Antibody Fv variants against a SAUR family protein

A lone cysteine, set in a loop between a proline and an asparagine, marks the site addressed here on a SAUR family protein from flowering plants (Mesangiospermae). The site also takes in a second loop and helical surfaces bearing a glutamate cluster and a hydrophobic patch. Nothing is measured in the laboratory: the structures are predicted, and each effect is judged from the computed interface.

Target sequence: MAKKVKAEERRRRAPKGHFVVYVGNEMKRFVIPTYFLKIPIFQQLLDEAAEEYGYNYQLGILLPCNESSFINLIAFLKKHY

Starting Fv: VH: QVQLQESGPGLVKPSETLSLTCTVSGFSNGVHGYHWVRQAPGKGLEWLGVINFIRITIYNTPFTSRLTISVDTSKNQFSLKLSSVTAADTAVYYCARDNLFPIVHWGQGTLVTVSS VL: EIVLTQSPDFQSVTPKEKVTITCRASQSIGRNLHWYQQKPDQSPKLLIKHARRLLSGIPSRFSGSGSGTDFTLTINSLEAEDAATYYCQQNSKDQQTFGQGTKLEIK

Backbone model:
């Protein structure tokens, strides 16, 4: 199950037009633009996450990739989409 | 239906540079890393490094001074250069591609022998 | 560096037996552990990703379990074609590593 910093972090909701994901063994929190949900590469990552972890709407989305790789991915997507 | 194929000389003299190319065919949809992995005769798999989609390279620590991985997107190729080789570098060399970080697709491998 | 230690190094097995291979990581890697099969003179083949997810086309007699540091590959009725070397691999950090391998032979 996702490890999550307690209720304080849950109260810090994402800005409008964004959502939260958690990445890696350390469960690093990332705030992601919602338009990523329509990008096929990101959808593939979400599909892998769903197959592995299921959906957990209450705790955010856990992604199976490591933190470094995810940082590179979001920088790429922000630059080209 | 992606295919990876290693090519390059099968024999390299000690102290010289081992140079291999991997040609990638098929669909290249998505974000991939391109890896080199080797296997000395009778031994296990040894990860050498990866070049990712934004061309950042990560090398296995013992190889950082000798290894270069590069990509030529116009030819759908990526390359390995390993300098100052010794007999310990004799191995089957595999190129491989990940799909969001497990390696999924492997080339057939090519034996490189380091010998005088 | 994350070291993966497999056990056993070698096992001679009888068809239809249950076979268990372990992989222990030197630090926690969550579920970032993958299993490969390599038959003689062939390239490795991914069997299980993310510790437990069986790839399409892989026989259901293969299964994976574990999280953190301790992982297991199970073959629940060994077939002759399963004679191969099995490797675990981790990608939890940028530096990726393979276990040393477990060779299975048929008695």

Binder residues carry the prefix H: or L: for the heavy or light chain, and target residues carry none. Numbering is sequential along each chain. Each variant is built on and compared with the parent, the best design up to that point. In the starting model, heavy-chain loops cover Ile41, Cys65, Leu73 and Phe76, while the light chain meets Asn25, Asn66, Ser68 and the acidic Glu48, Glu51 and Glu52.

L:G30K, in CDR-L1, underperforms the parent in silico. The backbone of L:Gly30 hydrogen-bonds to Asn25, whereas the lysine variant cannot be placed reliably on the target. Glycine allows close approach and unusual backbone angles, either of which this loop may need.

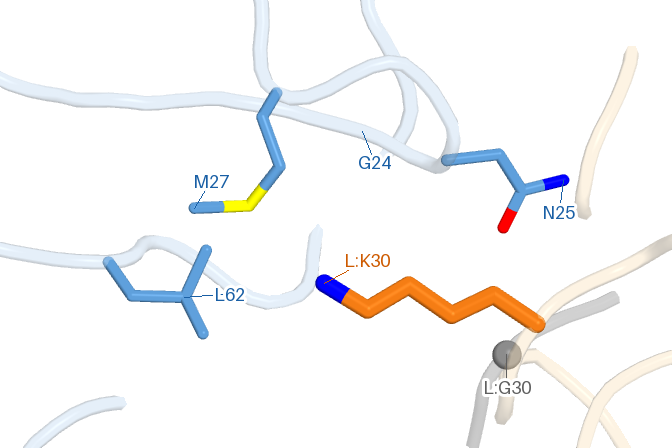
L:G30K near Gly24, Asn25, Met27 and Leu62, with the old side chain in gray, the new one in orange and target residues in blue. Throughout, dashed lines are the polar contacts of just the one model drawn; the text counts only contacts that most of the models share.

L:R53T, in CDR-L2, leaves the prediction essentially unchanged and is not kept. L:Arg53 lies against Glu51 and forms a salt bridge with it. Threonine touches both Glu51 and Glu52 and hydrogen-bonds to the latter, so a neutral polar contact appears able to stand in for the charge pair.

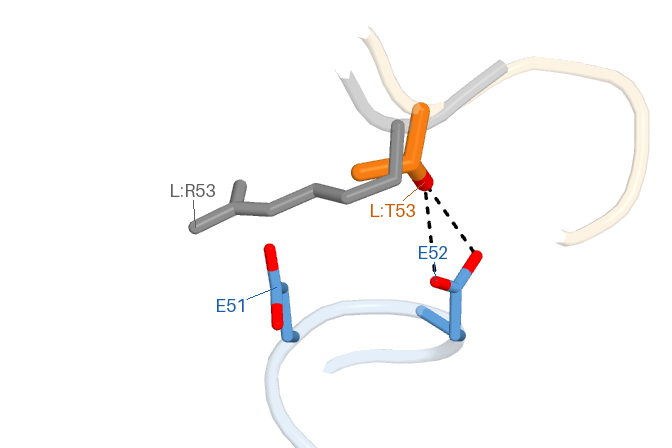
L:R53T with target residues Glu51 and Glu52.

L:S92N, in CDR-L3, ranks level with the parent, which stays in place. Serine only grazes Asn66, and asparagine brushes Asn25 as well without engaging either firmly.

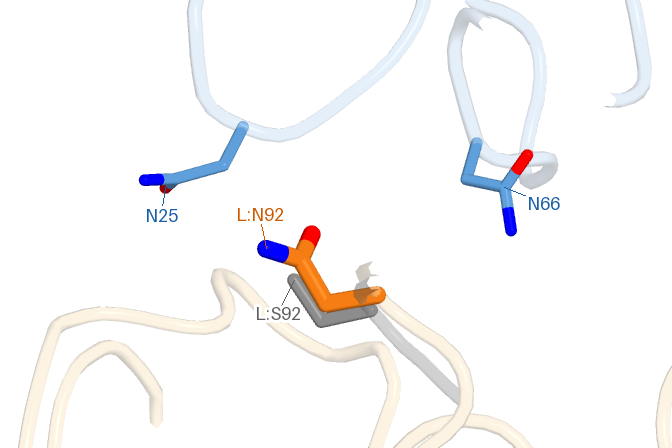
L:S92N with target residues Asn25 and Asn66.

The double substitution H:F101H/L:G30F gives a large predicted loss. In the parent, H:Phe101 of CDR-H3 rests on Cys65 and L:Gly30 bonds to Asn25, but the variant yields no dependable arrangement of the complex. Histidine is a more polar partner for the cysteine, and phenylalanine adds bulk where lysine is already disfavored. Either or both could be responsible.

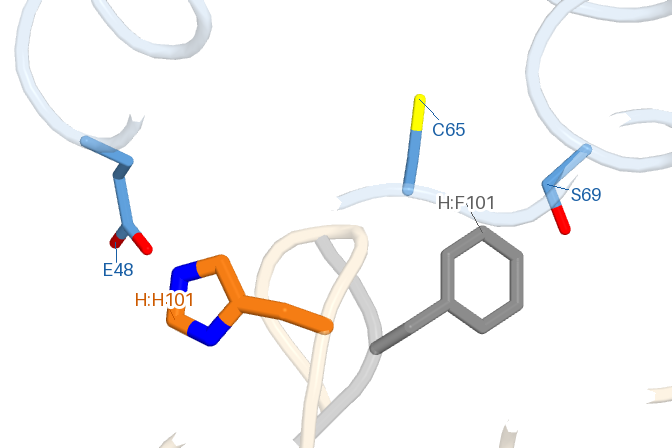
H:F101H near Glu48, Cys65 and Ser69, with the variant superimposed on the parent's pose.

With L:N32F, in CDR-L1, the design outperforms the parent in silico by a wide margin. L:Asn32 scarcely reaches Pro64, whereas the phenyl ring lies against Gly24 and Asn25 in one target loop and Pro64, Cys65 and Asn66 in the other. Aromatic rings pack well on proline and exposed peptide backbone, and this one probably fills space that the small amide leaves open. The variant becomes the parent.

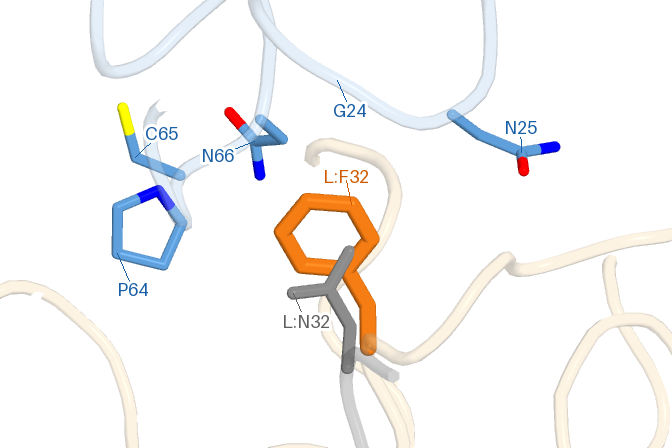
L:N32F with Gly24, Asn25, Pro64, Cys65 and Asn66 of the target.

On this new parent, L:S92N makes no appreciable difference and is set aside. As before, a glancing contact with Asn66 becomes a glancing contact with Asn25 and Asn66, so the nearby aromatic ring does not seem to alter this position's role.

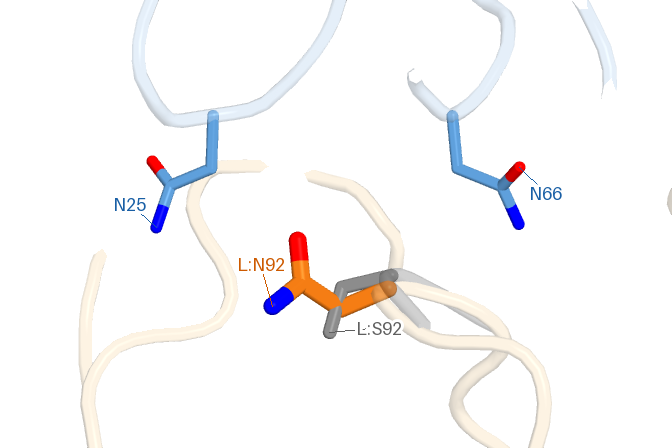
L:S92N beside Asn25 and Asn66 of the target.

H:I54L, in CDR-H2, is neutral in the prediction and is not adopted. Both isomers sit against Asn72 and Phe76, suggesting that this helical surface accepts an aliphatic side chain with either branching pattern. Elsewhere, H:Leu100 loses its contact with Gln44 at no evident net cost.

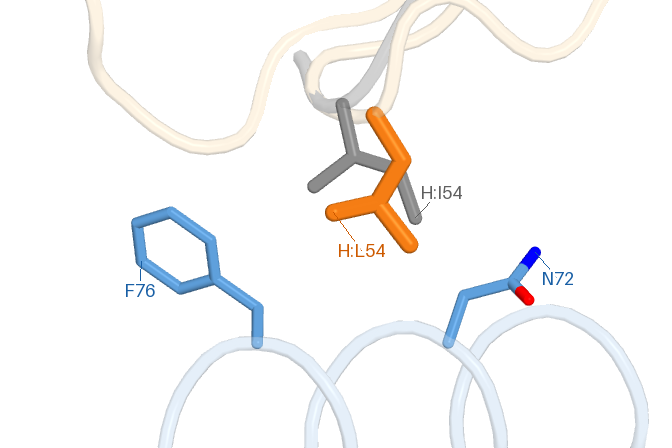
H:I54L with target residues Asn72 and Phe76.

A predicted loss follows from H:F101I, in CDR-H3. The parent's phenylalanine covers Cys65 and Ser69, while isoleucine meets Pro64 instead, and neighboring H:Leu100 leaves Gln44. Hydrophobicity alone seems insufficient here, and the reach and flat face of the ring probably matter. Phenylalanine stays.

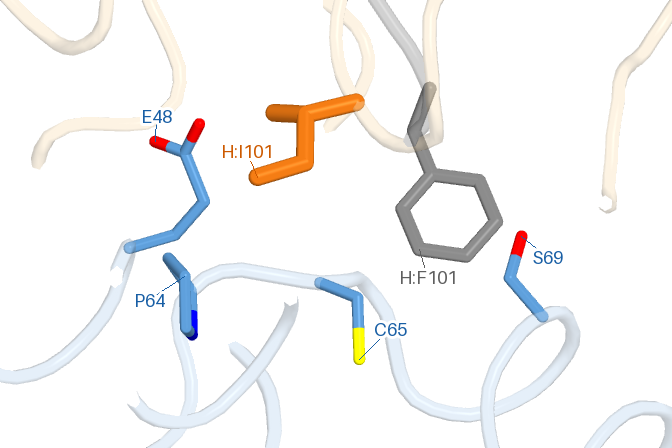
H:F101I with Glu48, Pro64, Cys65 and Ser69 of the target.

H:P102I, at the next position in CDR-H3, brings a predicted gain and is carried forward. Neither proline nor isoleucine touches the target consistently, so direct contacts do not explain the result. L:His50 gains packing against Pro64 relative to the parent. Removing proline's backbone constraint may let the loops settle differently, although this is only an inference.

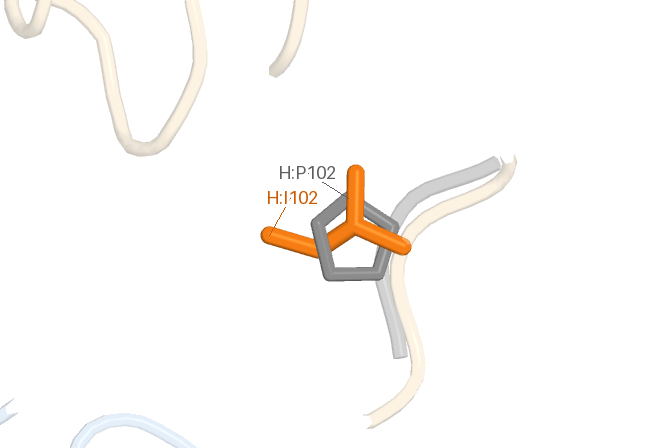
H:P102I, with no target residue near enough to be drawn.

H:N29Y, in CDR-H1, performs much like the parent and is not retained. Asparagine makes marginal contact with Ileine-free certainty nowhere but at Ile41, and tyrosine finds no lasting partner. An aromatic side chain apparently adds little where it has no target surface to lie on.

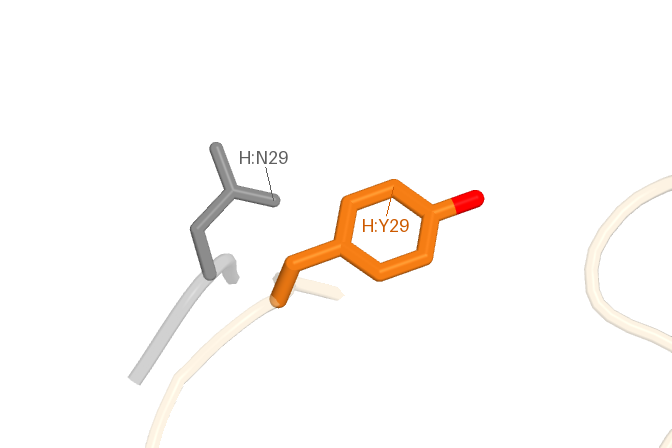
H:N29Y, with no target residue within drawing range.

L:D94L, in CDR-L3, underperforms in silico. Aspartate hydrogen-bonds to Ser68, while leucine merely rests against it. The serine hydroxyl probably favors a partner that can accept a hydrogen bond, and the parent keeps aspartate.

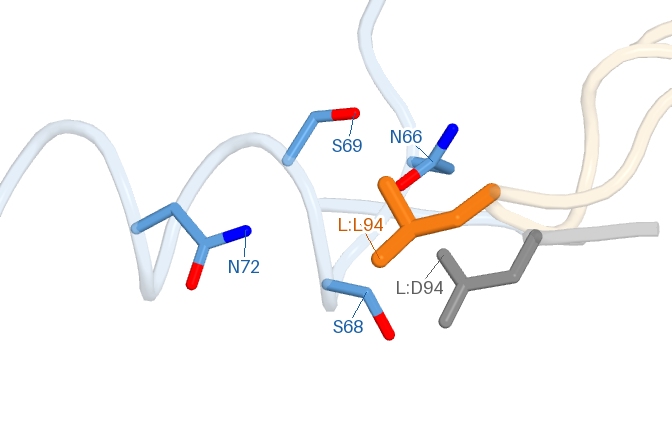
L:D94L with target residues Asn66, Ser68, Ser69 and Asn72.

L:F32T produces a predicted loss, so phenylalanine remains. In the parent the ring spans Gly24, Asn25, Pro64 and Cys65, but threonine holds no persistent contact with the target. Together with the asparagine of the starting design, this suggests that small polar side chains are too short to bridge the two loops.

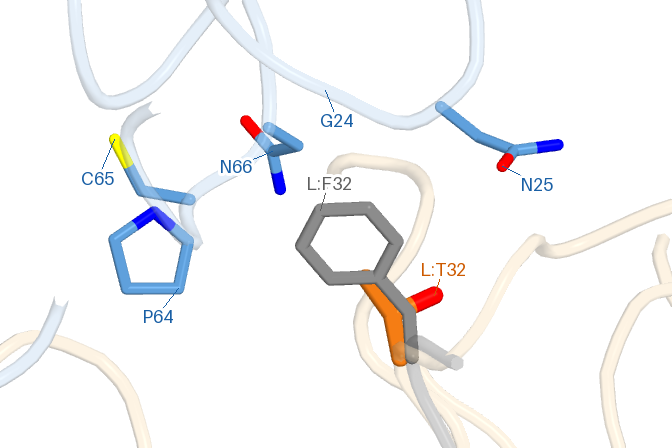
L:F32T with Gly24, Asn25, Pro64, Cys65 and Asn66 of the target.

The CDR-H3 substitution H:L100K underperforms the parent in silico and is dropped. Leucine lies against Gln44, and lysine extends to Glu48 as well. Elsewhere, H:Ile56 picks up contact with Asn72, but the salt bridge between L:Arg53 and Glu51 disappears. Although a positive charge looks suited to the glutamate cluster, the lysine forms no salt bridge of its own in the model and may disturb the existing pairing.

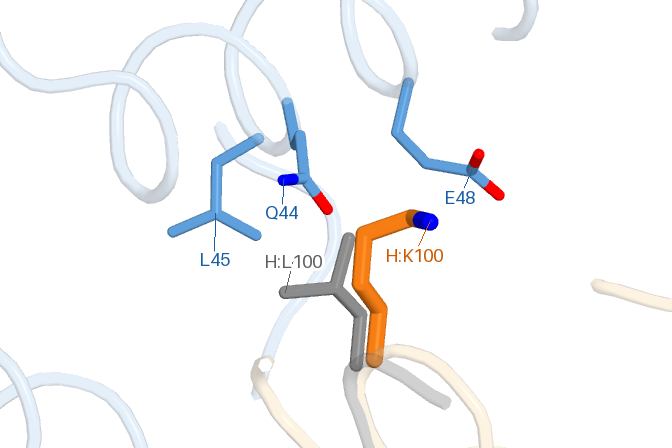
H:L100K with target residues Gln44, Leu45 and Glu48.

Combining two earlier substitutions as H:I54L/L:S92N gives a predicted gain, and both pass into the new parent. Locally little changes: H:Leu54 keeps the isoleucine's contacts with Asn72 and Phe76, and L:Asn92 skims Asn25 in addition to Asn66. Elsewhere, H:Val31 now reaches Leu73, H:Phe53 reaches Asn72, and L:Arg31 hydrogen-bonds to the backbone of Glu52. A small adjustment in fit across both chains could account for the gain. Each substitution is neutral alone on earlier parents lacking H:P102I, and this comparison credits neither individually.

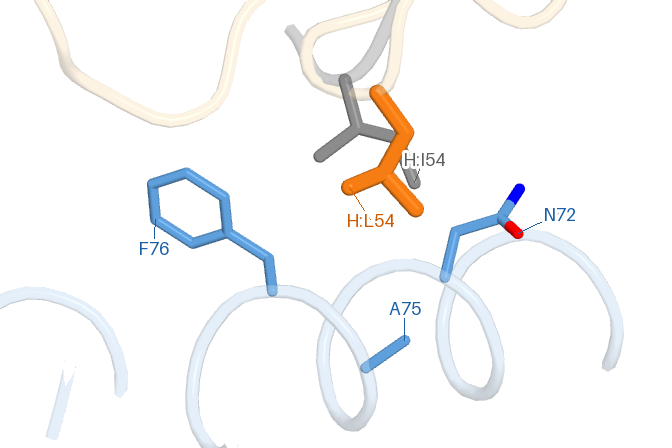
H:I54L with Asn72, Ala75 and Phe76 of the target.

The reversion L:N92S has no clear effect on the prediction, and the parent keeps asparagine. Serine gives up the faint contact with Asn25 and retains the one with Asn66. L:Asn92 thus appears dispensable, which points tentatively to H:Leu54, in this background, as the more useful member of the pair.

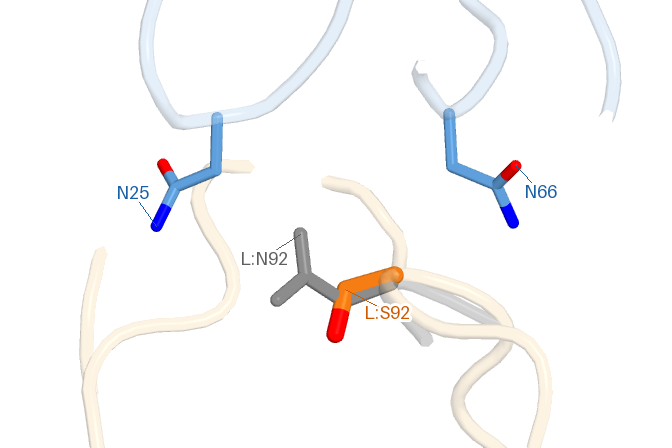
L:N92S with target residues Asn25 and Asn66.

The best design overall carries H:I54L/H:P102I/L:N32F/L:S92N. It far outperforms the starting Fv in silico, and its interface is predicted with confidence.

Final Fv: VH: QVQLQESGPGLVKPSETLSLTCTVSGFSNGVHGYHWVRQAPGKGLEWLGVINFLRITIYNTPFTSRLTISVDTSKNQFSLKLSSVTAADTAVYYCARDNLFIIVHWGQGTLVTVSS VL: EIVLTQSPDFQSVTPKEKVTITCRASQSIGRFLHWYQQKPDQSPKLLIKHARRLLSGIPSRFSGSGSGTDFTLTINSLEAEDAATYYCQQNNKDQQTFGQGTKLEIK

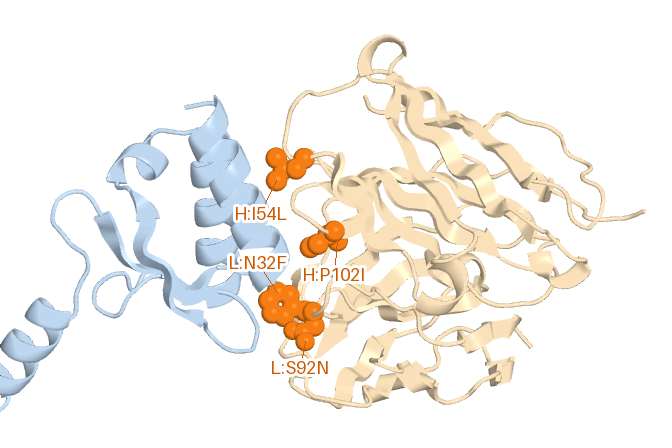
The final complex, with the target in pale blue, the binder in pale orange and side chains that differ from the start as orange spheres.

For this target, the predictions favor aromatic packing around Pro64 and Cys65, with phenylalanine at L:32 bridging to the Gly24–Asn25 loop and phenylalanine at H:101 covering Cys65 and Ser69. They also favor glycine at L:30 beside Asn25, a hydrogen-bond acceptor such as aspartate at L:94 for Ser68, leucine at H:100 against Gln44, and isoleucine over proline at the non-contacting H:102.

In the final model, hydrophobic H:Val31, H:Phe53 and H:Leu54 cover the patch around Leu73 and Phe76, while L:Lys49, L:His50 and L:Arg53 offer basic or polar groups to the glutamates. Of these, only H:54 and L:53 are varied, and the latter tolerates threonine. The exchanges at H:29 and L:92 matter little on their own. The predictions disfavor bulk at L:30, small polar residues at L:32, isoleucine in place of the ring at H:101, lysine at H:100 and a nonpolar side chain at L:94.